# Editing a helical minibinder against a response regulator receiver protein

The starting design is a 65-residue, four-helix minibinder that sits against a response regulator receiver protein from Alphaproteobacteria.

Target: MKIERVLIVDDSNADLFLSELVIKKHDKNIEIQTAYNGREALEILDSLDVQPDIIFLDINMPEMNGHEFLEIYNQRTDQTSVVIMLTSSDQKIDIEKATAYDCVKHFFTKPLDEDDLKMLALENFS

Starting design: PLRSLLRDFLDAEDEVFVERLERIYDRVMRARRRGEISSPEVHALIREAVREFQPFLDALREARR

Predicted complex (target, then binder):
């Protein structure tokens, strides 16, 4: 896929900075938006004329966590983004629950791996 | 936007820090690929390296509100 726009959803400033650094290392022209929880992510998505190509989504966040975000996002008619889990969790229940949603294509553990970005750039999601 | 905001608050030494952090990231990720450290250990090491900039990261978050 061509990656032009990314939304990173994570409550950690350190992890947001690191993820943005890795994405820009891969391709400096990628436009990045950030949100600090699921609610902010939904507000950003509602405000955007052009939806992100990829949403990198953490699970453990205050107010609205990643699972709660997915429940709402999965019901939207404008869900055109590929969701990639990017989280510190490696619990089987989190993996199974997240990957049950069709929009979720991969489950990665932090930190974001540049090789995984290269792989995503070569994949076709239909 | 984030890189632009960083330039407004940071000087040339902060660009050197970003380049240094990229080198640390590359080294640590190579170690993970060789099986020498786990993903949680990699994450912890990189977060420690970012800690020096935590006050600036917090200020940028506040500015985006």
């Amino acid at each position: 896929m061509k990656i032009e726009r990314v939304l990173i959803v994570d409550d950690s400033n350190a992890d947001l900075f690191l993820s943005e650094l890795v994405i820009k290392k891969h391709d400096k022209n990628i436009e990045i938006q950030t949100a600090y929880n699921g609610r902010e992510a939904l507000e950003i998505l509602d405000s955007l004329d052009v939806q992100p190509d990829i949403i990198f989504l953490d699970i453990n966040m205050p107010e609205m966590n990643g699972h709660e975000f997915l429940e709402i996002y999965n019901q939207r008619t404008d869900q055109t983004s590929v969701v990639i889990m990017l989280t510190s969790s490696d619990q089987k229940i989190d993996i199974e629950k997240a990957t049950a949603y069709d929009c979720v294509k991969h489950f990665f553990t932090k930190p974001l791996d540049e090789d995984d970005l290269k792989m995503l750039a070569l994949e076709n999601f239909s | 936007p984030l890189r632009s905001l960083l330039r407004d608050f940071l000087d040339a030494e902060d660009e050197v820090f970003v380049e240094r952090l990229e080198r640390i990231y590359d080294r640590v990720m190579r170690a993970r690929r060789r099986g020498e450290i786990s993903s949680p250990e990699v994450h912890a090491l990189i977060r420690e390296a970012v800690r020096e900039f935590q006050p600036f990261l917090d200020a940028l978050r506040e500015a985006r509100r």

Binder helices 2 and 3 cover a hydrophobic patch formed by target A14, F17, L18, L21, V22 and P111. Salt bridges to target D15, K25, D113 and D115 line the rim, and helix 4 reaches target N13.

All structures are predicted, and every change in binding is a model's assessment of them rather than a measurement. Each round edits the reference, meaning the best design so far. Residues belong to the binder unless labelled as target.

## Round 1: R33->I, R61->I

R33 in helix 2 forms a salt bridge with target D115, and R61 in helix 4 rests on target N13. Swapping both for isoleucine is predicted to weaken binding. The variant cannot be placed reliably; these polar rim sites may be poor homes for short hydrophobic side chains.

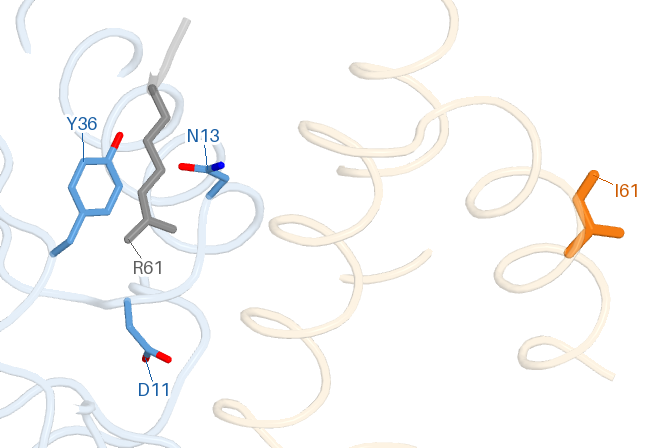
R61->I overlaid on the reference pose near target D11, N13 and Y36, with the old side chain gray, the new orange and target residues blue. These views use one predicted model apiece and draw its polar contacts as dashes; the text follows the consensus of the predictions, so the two can differ.

## Round 2: L2->W, Y25->H, H43->N, R61->K

Y25 in helix 2 touches target V22 and hydrogen-bonds to the backbone of target L112 and E114. H43 in helix 3 bonds to target D15, while L2 and R61 meet target E20 and N13, respectively. Relative to the reference, this variant reduces predicted binding. No dependable pose emerges, though histidine may be too short for tyrosine's backbone bonds.

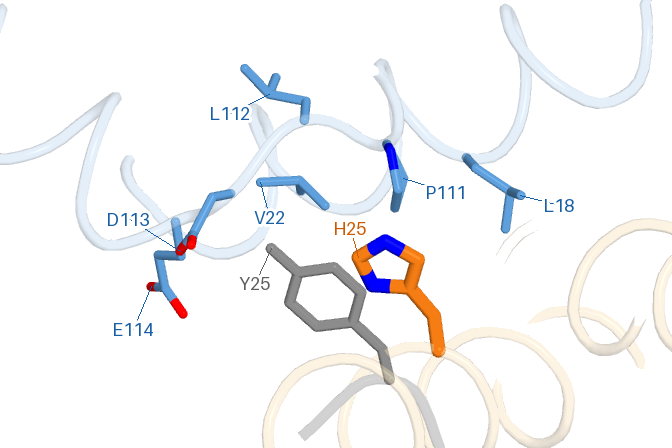
Y25->H beside target L18, V22 and P111 through E114.

## Round 3: L6->F, E22->S, Y25->F, R64->E

L6 in helix 1 grazes target F17, E22 in helix 2 lies against target L21 and K25, Y25 bonds to the target backbone, and R64 has no steady partner. Carrying these edits, the binder forms a weaker modelled interaction than the reference. Its placement is uncertain, and the missing tyrosine hydroxyl is only one possible cause.

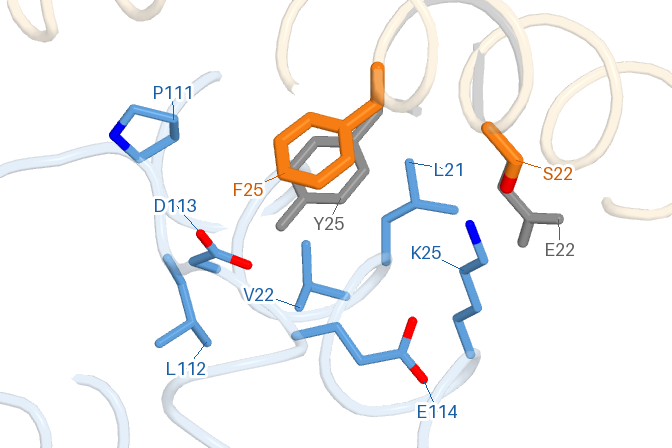
Y25->F and E22->S with target L21, V22, K25, L112 and E114.

## Round 4: L2->Y, D26->E, R32->Q, L57->I

L2 touches target E20, and L57 in helix 4 touches target F17. In helix 2, D26 pairs with target K25 and R32 with target D113. Bottom line: predicted binding is about unchanged. E26 keeps its salt bridge and I57 adds target N13, while Y2 and Q32 disengage. A new bridge from R64 to target E20 may help offset the losses.

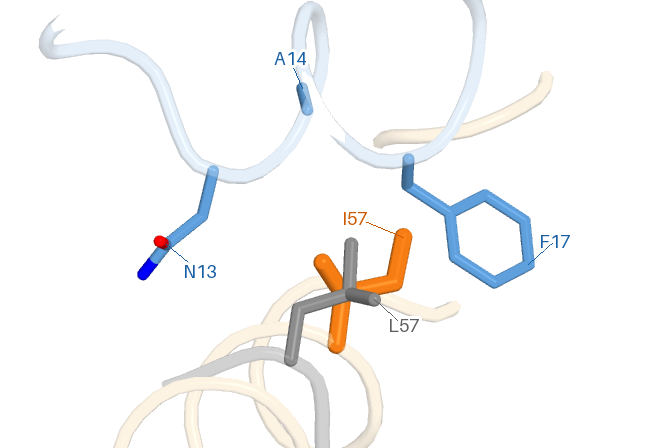
L57->I beside target N13, A14 and F17.

## Round 5: L2->Y, I46->L

L2 in helix 1 contacts target E20, while I46 in helix 3 sits on target L18 and P111. The computed effect is to strengthen binding greatly, and this variant becomes the reference.

Y2 has no steady partner, and L46 keeps the same neighbours. Elsewhere, V50 gains target L18 and Y25 gains target K25. Leucine branches farther from the backbone than isoleucine and may seat the helix better, although neither edit is tested alone.

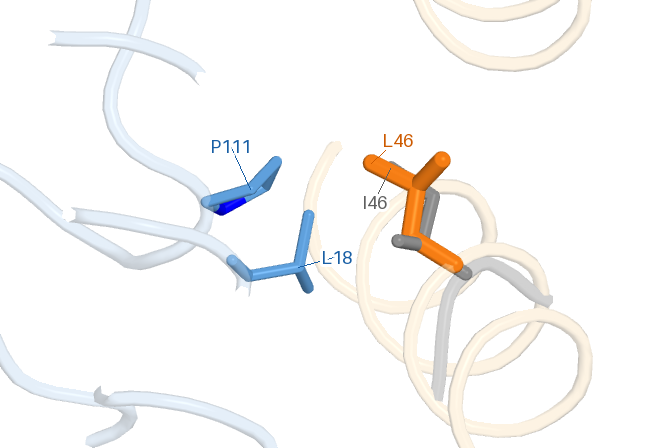
I46->L against target L18 and P111.

## Round 6: F53->L, Q54->F

Neither F53, ending helix 3, nor Q54, in the following loop, steadily touches the target. The variant improves predicted binding over the reference, and both edits carry forward. L53 stays off the interface, but F54 meets target F17, plausibly burying more of that ring. L57 adds packing and a backbone hydrogen bond with target N13, and R47 settles against target D15.

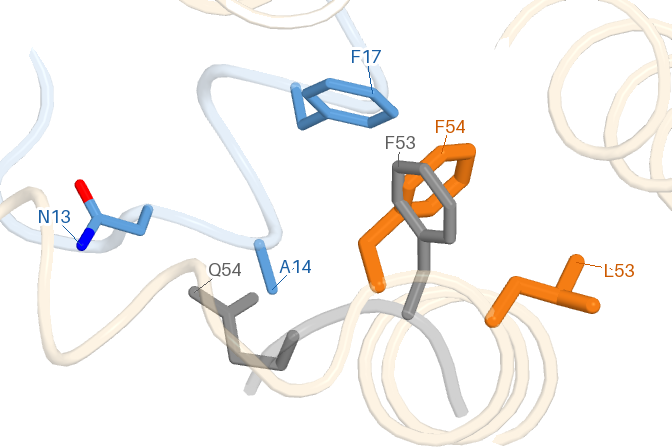
Q54->F and F53->L with target N13, A14 and F17.

## Round 7: P1->S, H43->L, R51->Y, F56->R

H43 hydrogen-bonds to target D15 and leans on target K110; the other three lack steady contacts. With these edits, the modelled interaction is stronger than the reference's, and all four are kept.

L43 lies on target K110 and P111, Y51 in helix 3 covers target A14, and M29 gains target P111. S1 and R56 remain unengaged. The added nonpolar contact may outweigh the hydrogen bonds lost at positions 43, 57 and 61.

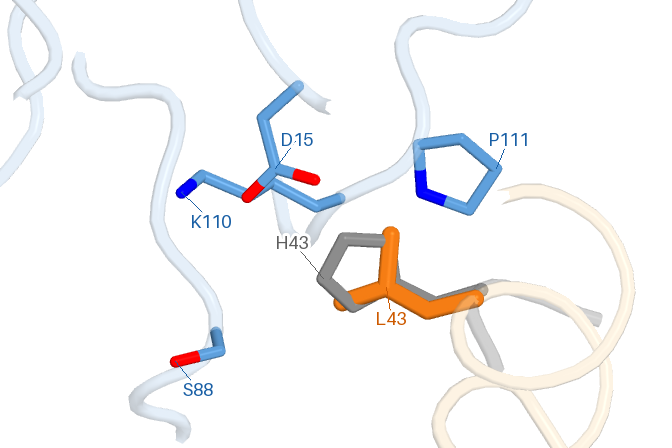
H43->L among target D15, S88, K110 and P111.

## Round 8: L5->K, L10->F, R33->Y, V42->I

R33 bridges to target D113 and D115, V42 in helix 3 touches target P111, and neither leucine has a steady target contact. The upshot is far poorer predicted binding. No reliable pose is found; lost charge pairing or disturbed packing within the binder could contribute.

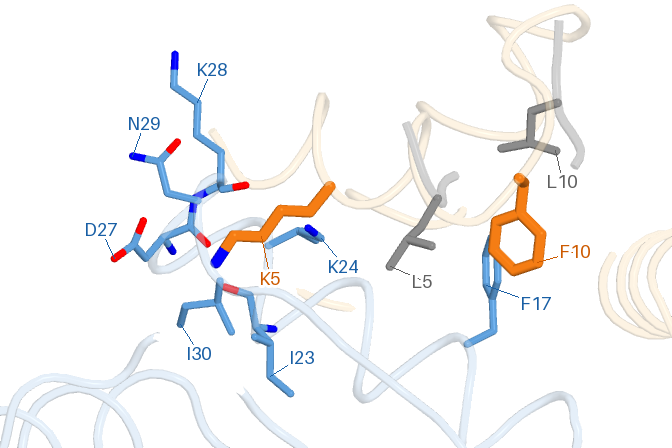
L5->K and L10->F overlaid on the reference pose, with target F17, I23, K24 and D27.

## Round 9: L46->A, L57->I

L46 covers target L18 and P111, and L57 covers target N13 and F17. Together the edits are expected to weaken binding sharply. A46 loses target P111, I57 loses target N13, and Y25 loses its bond to target E114. Since L57->I appears in the neutral round 4, a cavity left by alanine is the likelier cause.

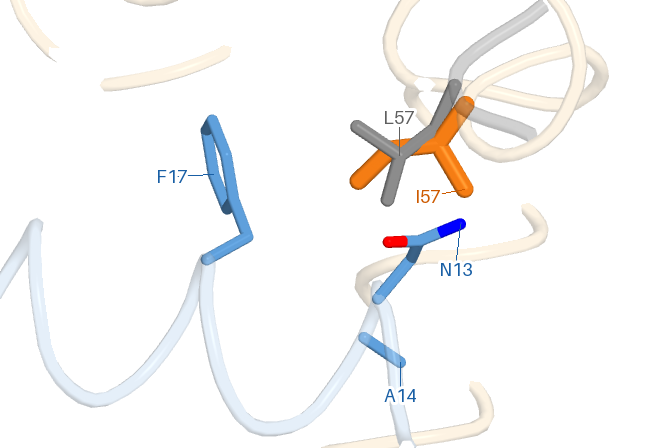
L57->I with target N13, A14 and F17.

## Round 10: L6->R, M29->K

L6 rests on target F17, and M29 in helix 2 spans target P111 and D113. Against the reference, computed binding falls steeply. The binder shifts: R6 disengages, K29 only brushes target P111, and L57, D58 and R61 all release target N13. Charged groups probably substitute poorly for this hydrophobic packing.

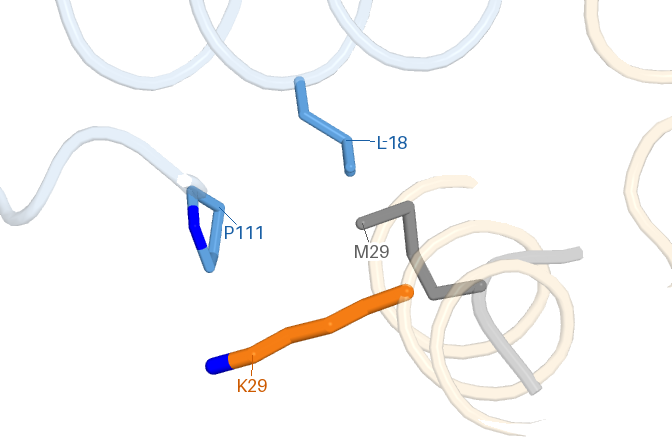
M29->K near target L18 and P111, with the old binder overlaid on the new pose.

## Round 11: Y2->M, V18->F

In the current reference, Y2 touches target K24, and V18 in helix 2 skims target L21. The edited binder's predicted interaction roughly matches the reference's, so neither edit is kept. M2 meets target F17 and E20, and F18 also meets target F17. That ring may already be well enough covered.

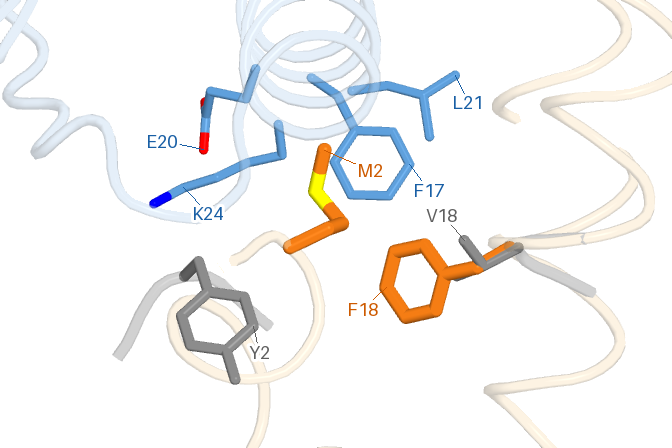
Y2->M and V18->F near target F17, E20, L21 and K24, with the old binder overlaid on the new pose.

## Round 12: Y2->M, R61->K

Y2 lies against target K24, while R61 touches target N13 and pairs with target E20. On balance, modelled binding is essentially unaffected, and the reference stands. M2 has no steady contact, K61 keeps only target N13, and E22 leaves target K25. The lost contacts seem to contribute little.

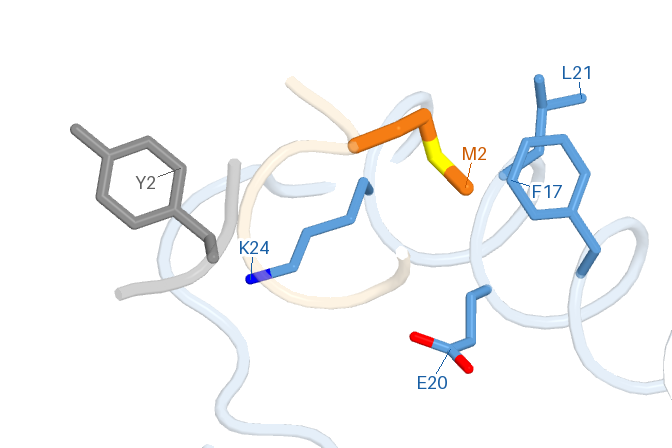
Y2->M near target F17, E20, L21 and K24, with the old binder overlaid on the new pose.

## Round 13: V50->P, D58->E

V50 in helix 3 nestles among target A14, F17 and L18, and D58 in helix 4 hydrogen-bonds to target N13. These edits are predicted to weaken binding severely. The model settles on no trustworthy pose. Proline lacks the amide hydrogen that a helix uses, so it may distort this central segment.

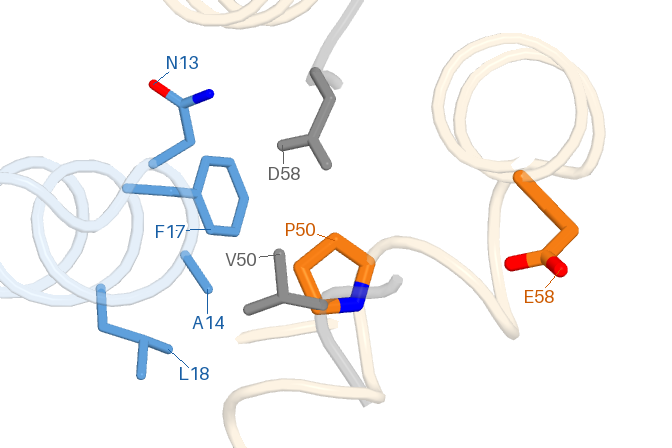
V50->P and D58->E with target N13, A14, F17 and L18.

## Round 14: L6->I, L10->P, Y25->F, M29->K

L6 touches target F17, loop residue L10 has no steady partner, Y25 bonds to the target backbone, and M29 covers target P111 and D113. The variant greatly reduces computed binding relative to the reference. I6 and P10 are unengaged, F25 contacts target L18, V22 and P111, and K29 bridges to target D113 and D115. These gains apparently cannot replace the losses, which include Y25's hydrogen bonds and R33's bridge to target D115.

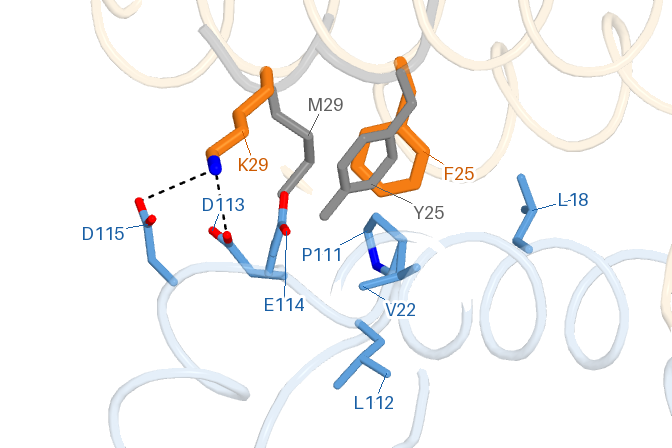
Y25->F and M29->K with target L18, V22 and P111 through D115.

## Round 15: E22->R, V42->F, L46->Y, L57->E

E22 lies on target L21 and K25, V42 and L46 share target P111, and L57 meets target N13 and F17. So edited, the binder has a much weaker predicted interaction than the reference. Without a credible pose, the reasons are conjecture: aromatic rings may crowd the centre, and arginine may repel target K25.

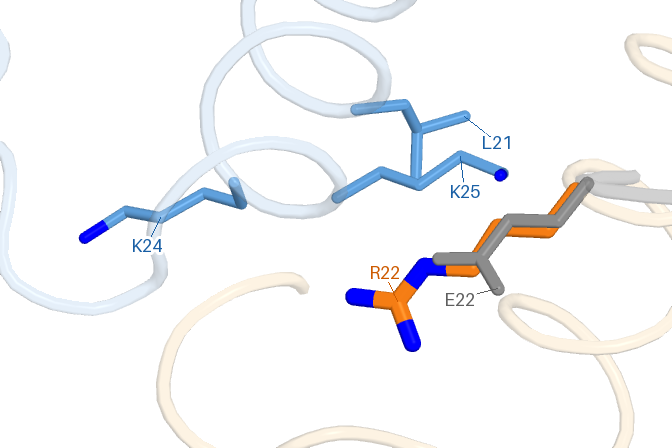
E22->R beside target L21, K24 and K25.

## Round 16: M29->Q, L43->K

M29 and L43 both touch target P111, and they also reach target D113 and K110, respectively. The net result is much poorer modelled binding. The pose is unresolved. Both edits put polar groups by a nonpolar ring, and K43 may also repel target K110.

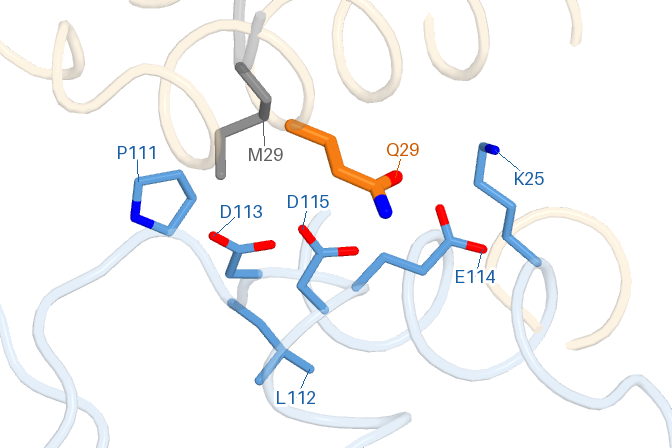
M29->Q overlaid on the reference pose, with target K25 and P111 through D115.

## Round 17: E19->A, R30->A

E19 and R30 sit in helix 2 without steady target contacts. Trimming both to alanine weakens predicted binding. Neither alanine engages the target, so the contacts do not explain the result.

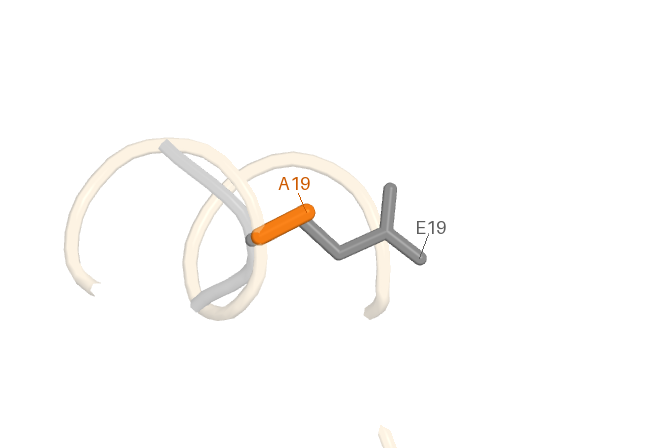
E19->A, with no target residue close enough to draw.

## Round 18: L6->Q, E22->K, Y25->F, L57->K

L6 and L57 both touch target F17, E22 meets target L21 and K25, and Y25 bonds to the target backbone. Compared with the reference, expected binding drops sharply. The pose moves, Q6 and K57 disengage, K22 keeps only target L21, and L43 leaves target P111. F25 touches target L18, V22 and P111 without hydrogen bonds. Losing those bonds and some cover over target F17 probably contributes.

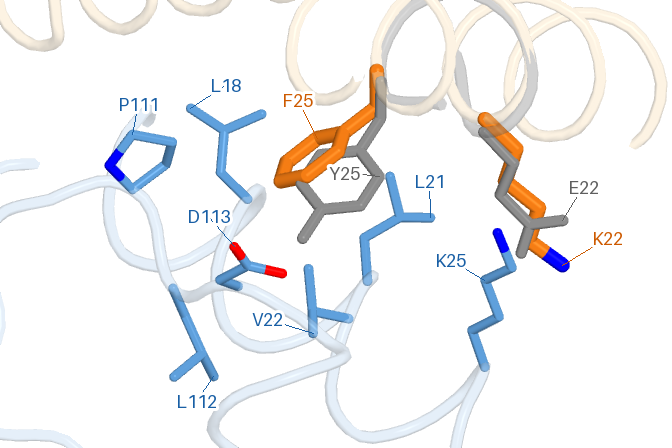
Y25->F and E22->K with target L18, L21, V22, K25 and P111.

## The final design and what the target favors

The best design comes from round 7 and is predicted to bind far better than the start, with a confidently modelled interface. It carries P1->S, L2->Y, H43->L, I46->L, R51->Y, F53->L, Q54->F and F56->R.

Final design: SYRSLLRDFLDAEDEVFVERLERIYDRVMRARRRGEISSPEVLALLREAVYELFPRLDALREARR

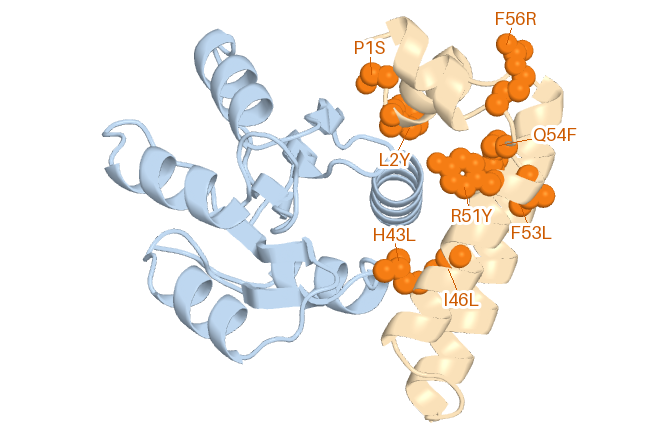
The final complex, with the target pale blue, the binder pale orange and side chains that differ from the start as orange spheres.

The predictions favor a closely fitted hydrophobic face, although grouped edits leave individual contributions inferred. Around target L18 and P111, that means medium-sized nonpolar side chains: M29, V42, L43 and especially L46. Around target A14 and F17, it means aliphatic L6, V50 and L57, joined by aromatic Y51 and F54.

At the rim, the predictions favor tyrosine at 25, whose hydroxyl can reach the backbone of target L112 and E114, and arginine at 33, facing target D113 and D115. Position 2 is permissive, and conservative edits at 26 and 61 appear tolerated. The changes to avoid are charged or polar groups on the hydrophobic face, a much smaller or larger residue at 46, proline within helix 3, and loss of the Y25 hydroxyl.